Client: This site poses a mixed chemical problem: the edge of a β-sheet with backbone groups to satisfy, a hydrophobic face beside it, and charges of both signs around the rim. The target is the Protein NO VEIN C-terminal domain-containing protein from Mesangiospermae, and the design is a 94-residue minibinder.

Target sequence: MGKYDNAVVRWVNEDTETGLPYDIVIEENERIREYVEVKATRYENKAWFAISMREWQFAVDKGDALSIAHVVLSSKNVARITMYKNPLKLCLLGKLRLAMMMPRQQKGSYDMPH

Starting binder: SIDDYVLKLVRKKRLSEDDLILWLNMFDKKTGKLLAKLIVHVRKSGDDWEIVEAFVKLIDIDDDLDDEEIERIKKGIIALLLRSIREMKNELDQ

A model of the two together, with the target as the first chain:
């Protein structure tokens, strides 16, 4: 049995930010079969995560091939990871909810000139 | 790199025909130091085991690590876990 029969897990942006809409790939026979986007919250017990338009479009395009790994801190050294395969499908089934947020206010927009 | 670490299966418990709970320990390959303990729920989908949920406890983490370093550690653990679950397939199938 050749080594190309086994899946290879590759951390795409381990060393440098890549700008890609995913963090991890699972390759089989030099083809990407699965994508994983990691959403790590910096706030304890947060039940939501942000997703950019580029990331969402990619998730829609890849369907079952894309999962989101949502990482939530319970404490400084304890985390819960939940895997959401095909997040569009999960939204359609009511197991995730997609919501729009207002853009974050820029500081200078409300500062009064002296 | 995730190649510097190994996950070892400590305990396996069957929840149902297609669901397992795994207790895993993460070690630094060079030093043998225990770096994390994991409890992972996996579900059979076709021929593969998929991660549903995982709980991770980091051991002796540096209090001075900033948020970016902690986030990188968590991404690395997820990548290692994905790889290790695939490598363990025969053991999980038993």
């Amino acid at each position: 049995m050749g080594k190309y029969d086994n899946a290879v897990v590759r951390w795409v942006n381990e060393d440098t930010e890549t700008g890609l809409p995913y963090d991890i790939v699972i390759e089989e026979n030099e083809r990407i079969r699965e994508y994983v986007e990691v959403k790590a919250t910096r706030y304890e017990n947060k039940a939501w995560f942000a997703i950019s338009m580029r990331e969402w479009q990619f998730a829609v395009d890849k369907g079952d091939a894309l999962s989101i790994a949502h990482v939530v801190l319970s404490s400084k050294n304890v985390a819960r990871i939940t895997m959401y395969k095909n997040p569009l499908k999960l939204c359609l089934l009511g197991k995730l909810r997609l919501a729009m947020m207002m853009p974050r206010q820029q500081k200078g927009s409300y500062d009064m000139p002296h | 790199s995730i190649d510097d670490y190994v996950l070892k299966l400590v305990r396996k418990k069957r929840l149902s025909e297609d669901d397992l709970i795994l207790w895993l320990n993460m070690f630094d390959k060079k030093t043998g130091k225990l770096l994390a303990k994991l409890i992972v729920h996996v579900r059979k989908s076709g021929d593969d085991w998929e991660i549903v949920e995982a709980f991770v406890k980091l051991i002796d983490i540096d209090d001075d690590l900033d948020d970016e370093e902690i986030e990188r550690i968590k991404k690395g653990i997820i990548a290692l876990l994905l790889r290790s679950i695939r490598e363990m397939k025969n053991e999980l199938d038993q």

Consultant: Every structure and outcome here is computed, and none is measured. In the starting model, the binder's fourth strand pairs with the target's backbone at Asn77, Ala79, Ile81 and Met83. The binder's helix lies across target Val9, Trp11, Ile24 and Val38, with salt bridges to target Asp23 and Glu34.

Client: The first candidate has Ser45→Val in the binder's third strand and Phe55→Asp in its fourth. Ser45 grazes target Lys85, and Phe55 rests against target Arg80. Is the pair an upgrade?

Consultant: Yes, a predicted upgrade, and it becomes the working design. Val45 still only grazes Lys85, while Asp55 stays against Arg80 and adds a salt bridge. Some contacts fade, including binder Ser1's backbone hydrogen bond to target Glu14. Charge pairing is the likelier explanation, though neither replacement is tested alone.

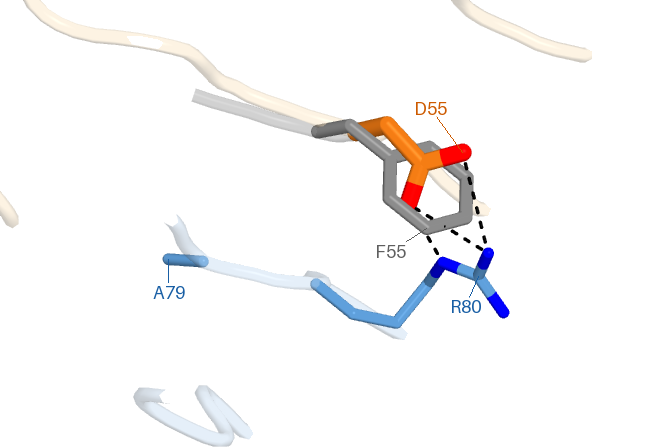
Phe55→Asp beside target Ala79 and Arg80, with the old side chain gray, the new one orange and target residues blue. In every panel, a dashed line is a polar contact in that particular model; the text goes by what most predictions agree on, which may be fewer bonds.

Client: Binder Leu58, in the pairing strand, touches and hydrogen-bonds to target Asn77, while loop residue Asp62 brushes target Lys76. Rate Leu58→Tyr with Asp62→Tyr: helps, hurts, or neutral?

Consultant: Neutral in the prediction, so neither is kept. Tyr58 preserves the backbone pairing but drops another hydrogen bond to Asn77. Tyr62 meets both target residues and bonds to Lys76's backbone, while binder Ile61 loses contact with them. The gains and losses may cancel.

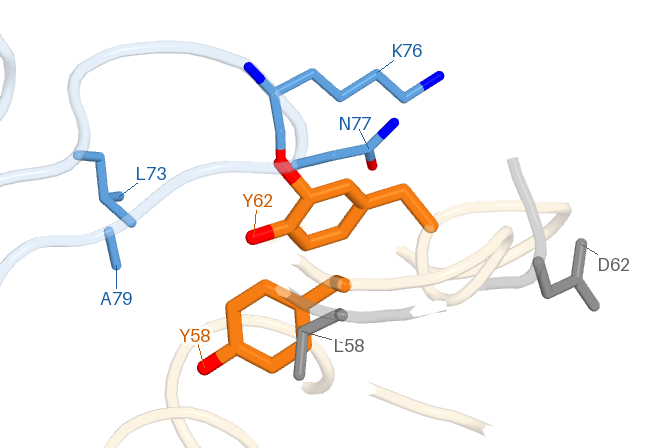
Leu58→Tyr and Asp62→Tyr near target Lys76 and Asn77.

Client: Binder Glu53, also in that strand, only skims target Arg80, Ile81 and Thr82. Does Glu53→Gln, with Asp62→Phe near target Lys76, reduce the binder's hold?

Consultant: No, the predicted hold is about the same, and the working design stands. Gln53 lies against Arg80 and hydrogen-bonds to Thr82, while Phe62 hardly reaches target Asn77. The new bond may merely replace one to water.

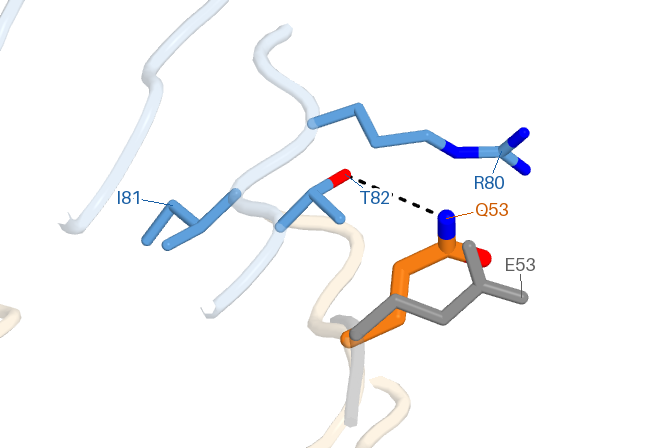
Glu53→Gln with target Arg80, Ile81 and Thr82.

Client: Binder Asp55 pairs with target Arg80. On the helix, Lys75 lies across target Trp11 and Val38 and forms a salt bridge with target Asp23. What's the likely effect of Asp55→Trp with Lys75→Arg?

Consultant: A loss in predicted binding, so both are dropped. Trp55 still touches Arg80, and Arg75 still touches Trp11 and Val38, but both salt bridges disappear. That probably explains the loss, although the blame cannot be divided. Keeping a positive charge does not guarantee keeping its partner.

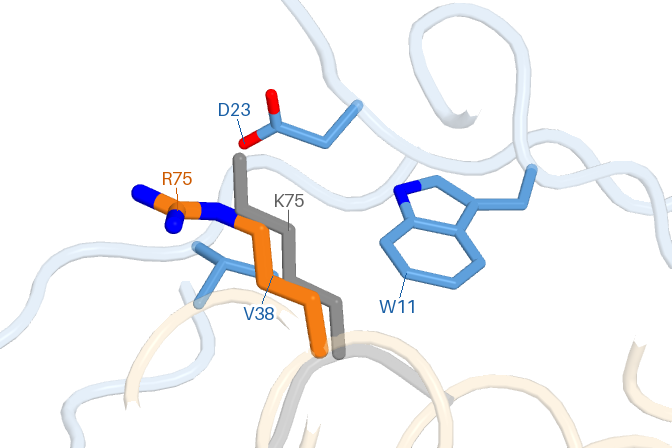
Lys75→Arg among target Trp11, Asp23 and Val38.

Client: In the binder's helix, Lys74 contacts target Leu73, and Gly76 just reaches target Trp11. Is Lys74→Ile with Gly76→Pro an upgrade?

Consultant: No, more of a sidegrade as modelled, and it is not kept. Ile74 meets target Val71 instead of Leu73, and Pro76 leans on Trp11. Binder Arg72 loses its Trp11 contact, and binder Glu50 comes near the like-charged target Glu34. Proline also tends to strain helices, so opposing effects could be hidden here.

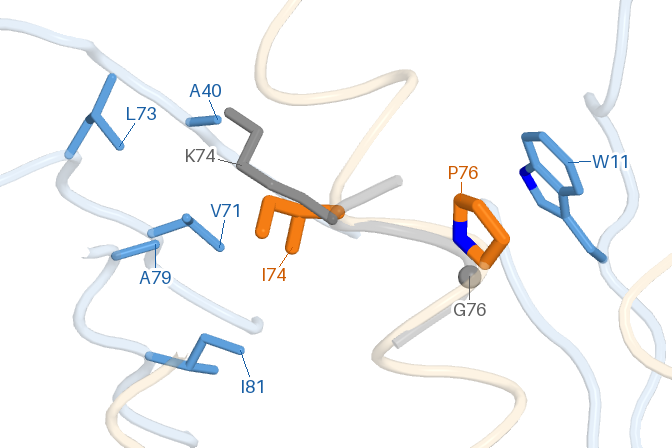
Lys74→Ile and Gly76→Pro near target Trp11, Val71 and Leu73.

Client: Glu71, on the same helix, sits at the fringe of target Ala40. How does Glu71→Arg rate?

Consultant: It computes as neutral, so Glu71 stays. Arg71 settles against Ala40, and binder Ser1 regains its bond to target Glu14. Alanine offers no charge to pair with, which may be why either sign is tolerated.

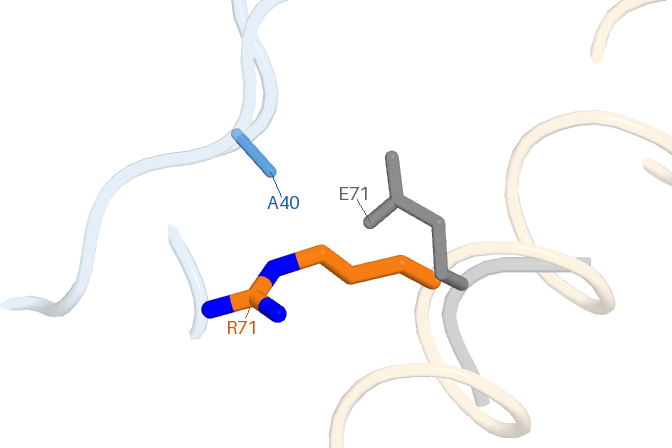
Glu71→Arg beside target Ala40.

Client: Asp64, in the binder's loop, makes glancing contact with target Lys76. Does Asp64→Tyr weaken the hold?

Consultant: No, the expected hold is essentially unaffected, and Asp64 stays. The tyrosine is just as marginal to Lys76, so its ring probably finds little surface to cover.

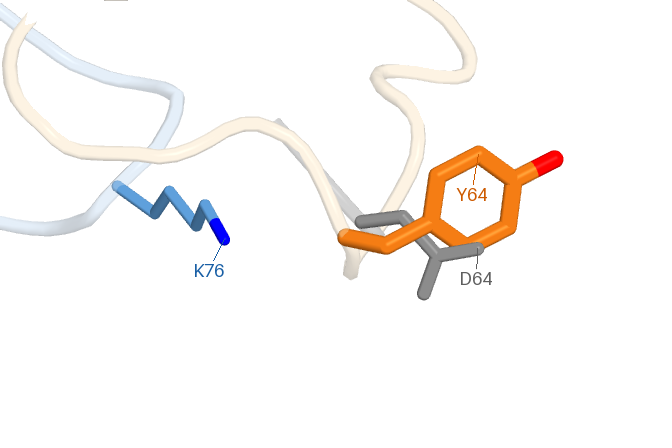
Asp64→Tyr near target Lys76.

Client: Near the binder's amino terminus, Ile2 grazes target Val9. What's the likely effect of Ile2→Phe?

Consultant: Likely no real change in predicted binding, so it is set aside. Phe2 does rest against target Val9 and Trp11. The contacts do not explain why that brings no benefit.

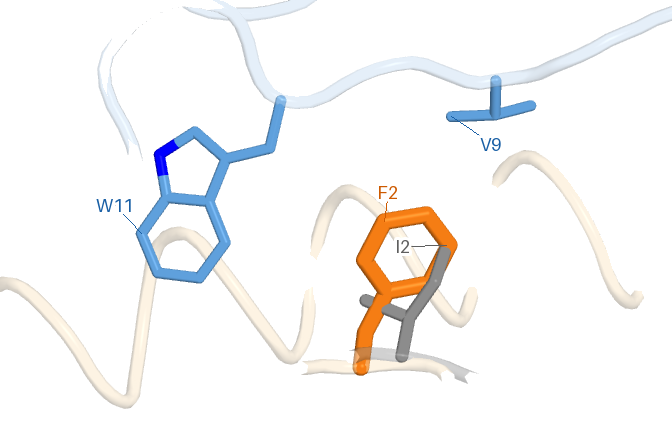
Ile2→Phe with target Val9 and Trp11.

Client: Back at binder Asp62, which brushes target Lys76, is Asp62→Gln an upgrade?

Consultant: No, a predicted sidegrade, and Asp62 remains. Gln62 likewise only brushes Lys76. Together with the tyrosine and phenylalanine candidates, this suggests a permissive loop position.

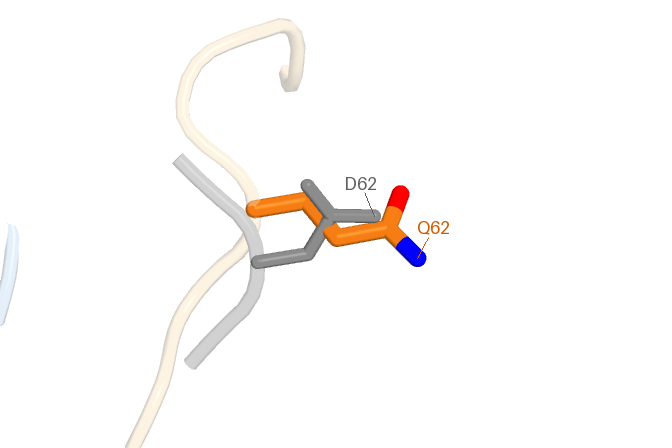
Asp62→Gln, with no target residue close enough to be drawn.

Client: Binder Glu53 still only skims target Arg80 and its neighbours. Does Glu53→Tyr help, hurt, or do neither?

Consultant: Neither, by the prediction, so the working design is unchanged. Tyr53 lies against Arg80. Aromatic rings can associate favorably with arginine, but here that seems worth no more than a nearby carboxylate.

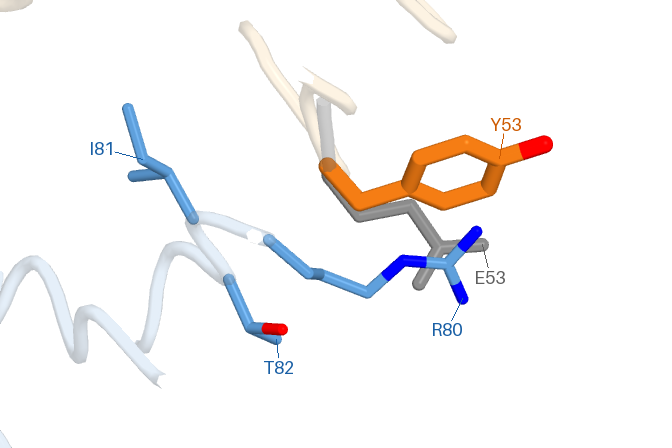
Glu53→Tyr beside target Arg80, Ile81 and Thr82.

Client: Binder Asp55 has its salt bridge to target Arg80, and loop residue Asp63 bonds through its backbone to target Lys76. Does Asp55→Gly with Asp63→Ala reduce the hold?

Consultant: Yes, the predicted hold is reduced, and both are rejected. Ala63 keeps the backbone bond, but Gly55 loses the bridge and scarcely reaches Arg80. Binder Ile78 also slips off target Ala69. Position 55 is the likelier cause, since glycine lacks the charge and generally suits strands poorly, but Ala63 may contribute.

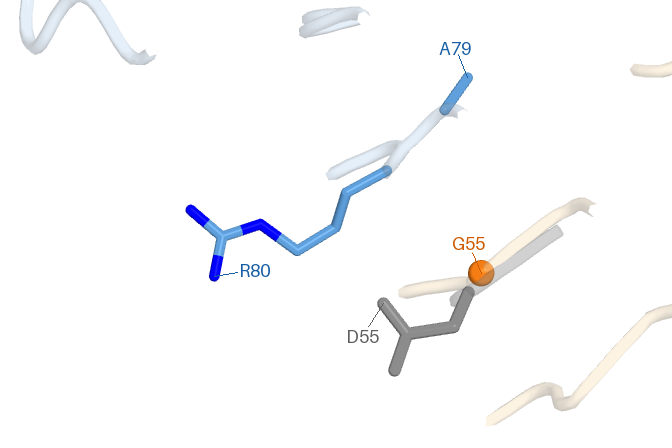
Asp55→Gly near target Ala79 and Arg80.

Client: On the binder's helix, Lys74 leans against target Leu73. What's the likely effect of Lys74→Phe?

Consultant: A gain in predicted binding, and Phe74 joins the working design. Its ring spans target Val71, Leu73 and Ala79. Nearby, binder Ile70 gains contact with Leu73, and binder Glu71 with target Ala40. This replacement comes alone, so it earns the credit. A broad ring probably covers this nonpolar patch better than charged lysine or the shorter isoleucine.

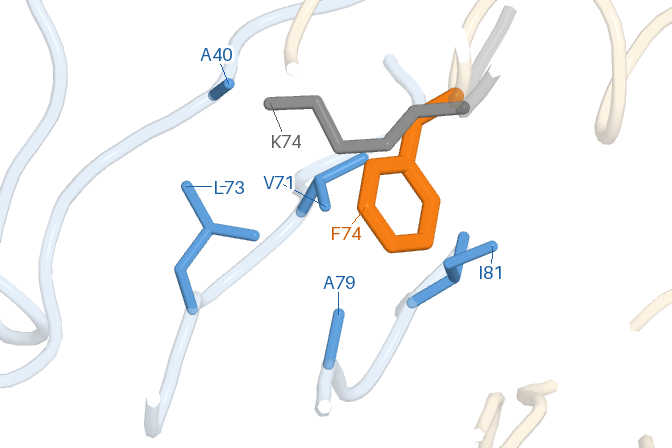
Lys74→Phe among target Val71, Leu73 and Ala79.

Client: With Phe74 on that patch and the binder's loop residue Ile61 against target Lys76 and Asn77, is Ile61→Gly with Phe74→Tyr an upgrade?

Consultant: No, the model makes it a sidegrade, and neither is adopted. Tyr74 covers the same residues, suggesting that the ring is what matters. Gly61 trades side-chain contact for a backbone hydrogen bond to Asn77, while binder Leu58 and Leu65 each lose a hydrogen bond.

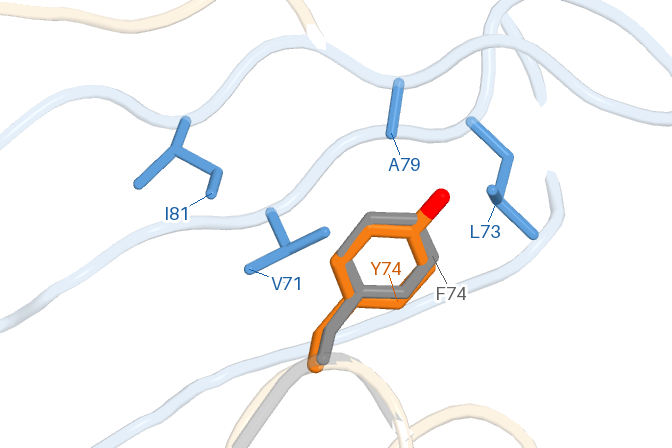
Phe74→Tyr with target Val71, Leu73, Ala79 and Ile81.

Client: Farther along the helix, binder Arg86 touches target Ile26 and forms a salt bridge with target Glu34. Rate Arg86→Lys.

Consultant: Neutral as computed, so Arg86 stays. Lys86 preserves both interactions and also reaches target Tyr4. Either long, positive side chain appears to serve.

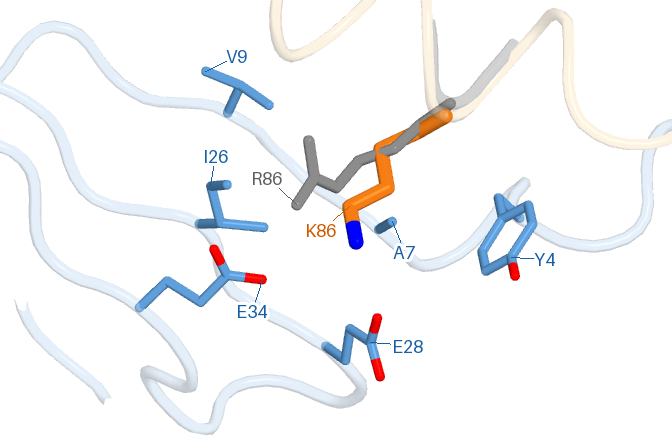
Arg86→Lys near target Tyr4, Ile26 and Glu34.

Client: In the pairing strand, binder Lys57 lightly touches target Asn77 and Val78. Does Lys57→Asp loosen the hold?

Consultant: No, the modelled hold is much the same, and Lys57 stays. Asp57 hydrogen-bonds to Asn77, and binder Asp63 gains a salt bridge to target Lys76. However, the backbones of binder Asp63 and Leu65 let go of Lys76, so this looks like an even exchange.

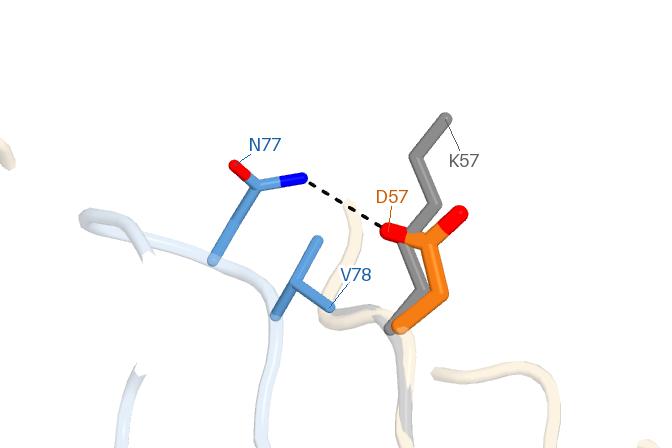
Lys57→Asp beside target Asn77 and Val78.

Client: Binder Ile61 contacts target Lys76 and Asn77, and helix residue Arg83 rests on target Val9. What should I expect from Ile61→Phe with Arg83→Glu?

Consultant: No real change in predicted binding, so neither is carried forward. Both new residues keep their predecessors' partners, though the loop again loses backbone bonds to Lys76. Val9 probably meets the hydrocarbon part of residue 83, which either charge can supply.

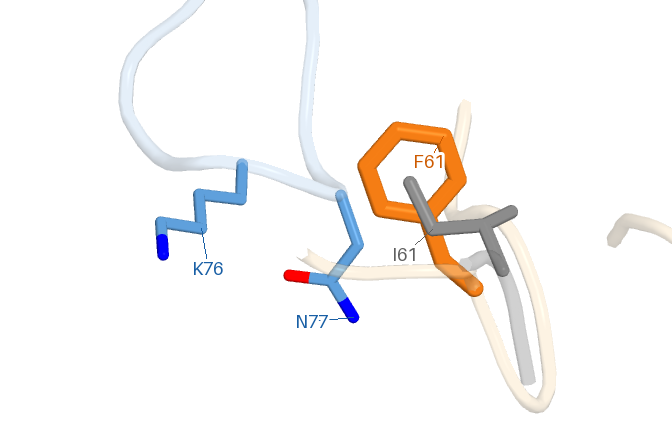
Ile61→Phe with target Lys76 and Asn77.

Client: In the current working design, binder Glu53 forms a salt bridge with target Arg80. Is Glu53→Asn an upgrade?

Consultant: No, a computed sidegrade, and Glu53 remains. Asn53 touches Arg80 and hydrogen-bonds to it. With binder Asp55 already pairing with that arginine, a neutral polar partner may suffice here.

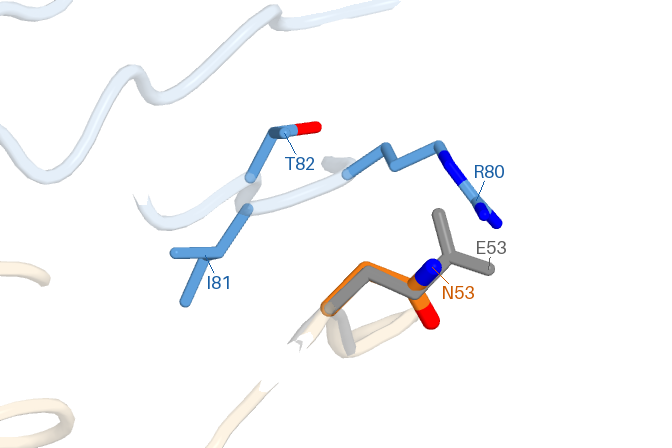
Glu53→Asn near target Arg80, Ile81 and Thr82.

Client: Ile70, on the binder's helix, sits against target Leu73 and Lys76. Is Ile70→Leu helpful, harmful or neutral?

Consultant: Neutral in the prediction, so Ile70 stays. Leu70 keeps Lys76 but loses Leu73, and binder Leu65 loses its backbone bond to Lys76. Those contacts seem dispensable, perhaps because binder Phe74 already covers Leu73.

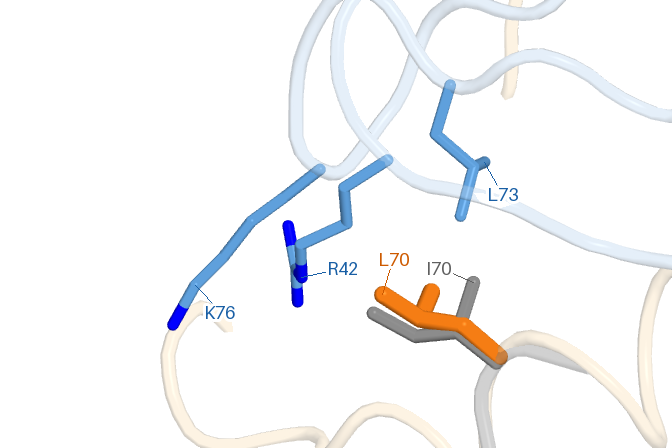
Ile70→Leu among target Arg42, Leu73 and Lys76.

Client: Which design comes out best overall?

Consultant: The one carrying Ser45→Val, Phe55→Asp and Lys74→Phe. It is predicted to be far better than the start, and its interface is modelled with confidence.

Final binder: SIDDYVLKLVRKKRLSEDDLILWLNMFDKKTGKLLAKLIVHVRKVGDDWEIVEADVKLIDIDDDLDDEEIERIFKGIIALLLRSIREMKNELDQ

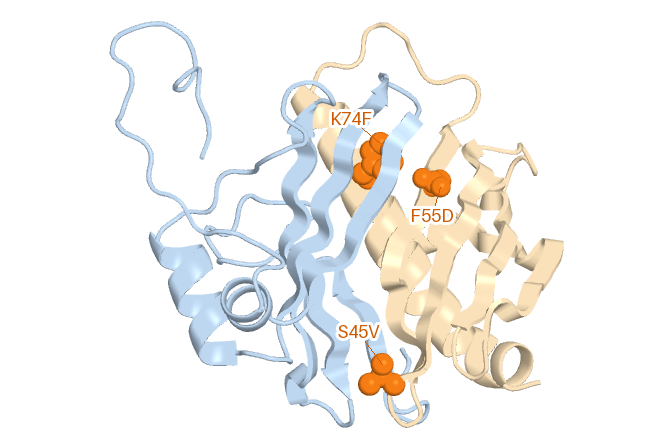
The final complex, with the target pale blue, the binder pale orange and the side chains that differ from the start as orange spheres.

Client: What does this target want from a binder?

Consultant: The predictions favor a strand whose backbone pairs with the target's edge through binder positions 52, 54, 56 and 58, alongside a helix covering the hydrophobic face. On that helix, they favor an aromatic ring at 74, over target Val71, Leu73 and Ala79. Binder Ile78, Ala79 and Leu82 supply further nonpolar contact, although no candidate tests them.

Around the rim, the favored designs match charges: aspartate at binder 55 for target Arg80, lysine at 75 for target Asp23, and arginine or lysine at 86 for target Glu34. The evidence for 55 and 75 comes from paired replacements, and binder Val45 may simply be a passenger.

The predictions argue against giving up the salt bridges at 55 and 75, even through a change as conservative as lysine to arginine. They also show little reward for extra bulk at binder positions 2, 53, 61, 62 or 64, where a larger side chain can touch the target without improving expected binding.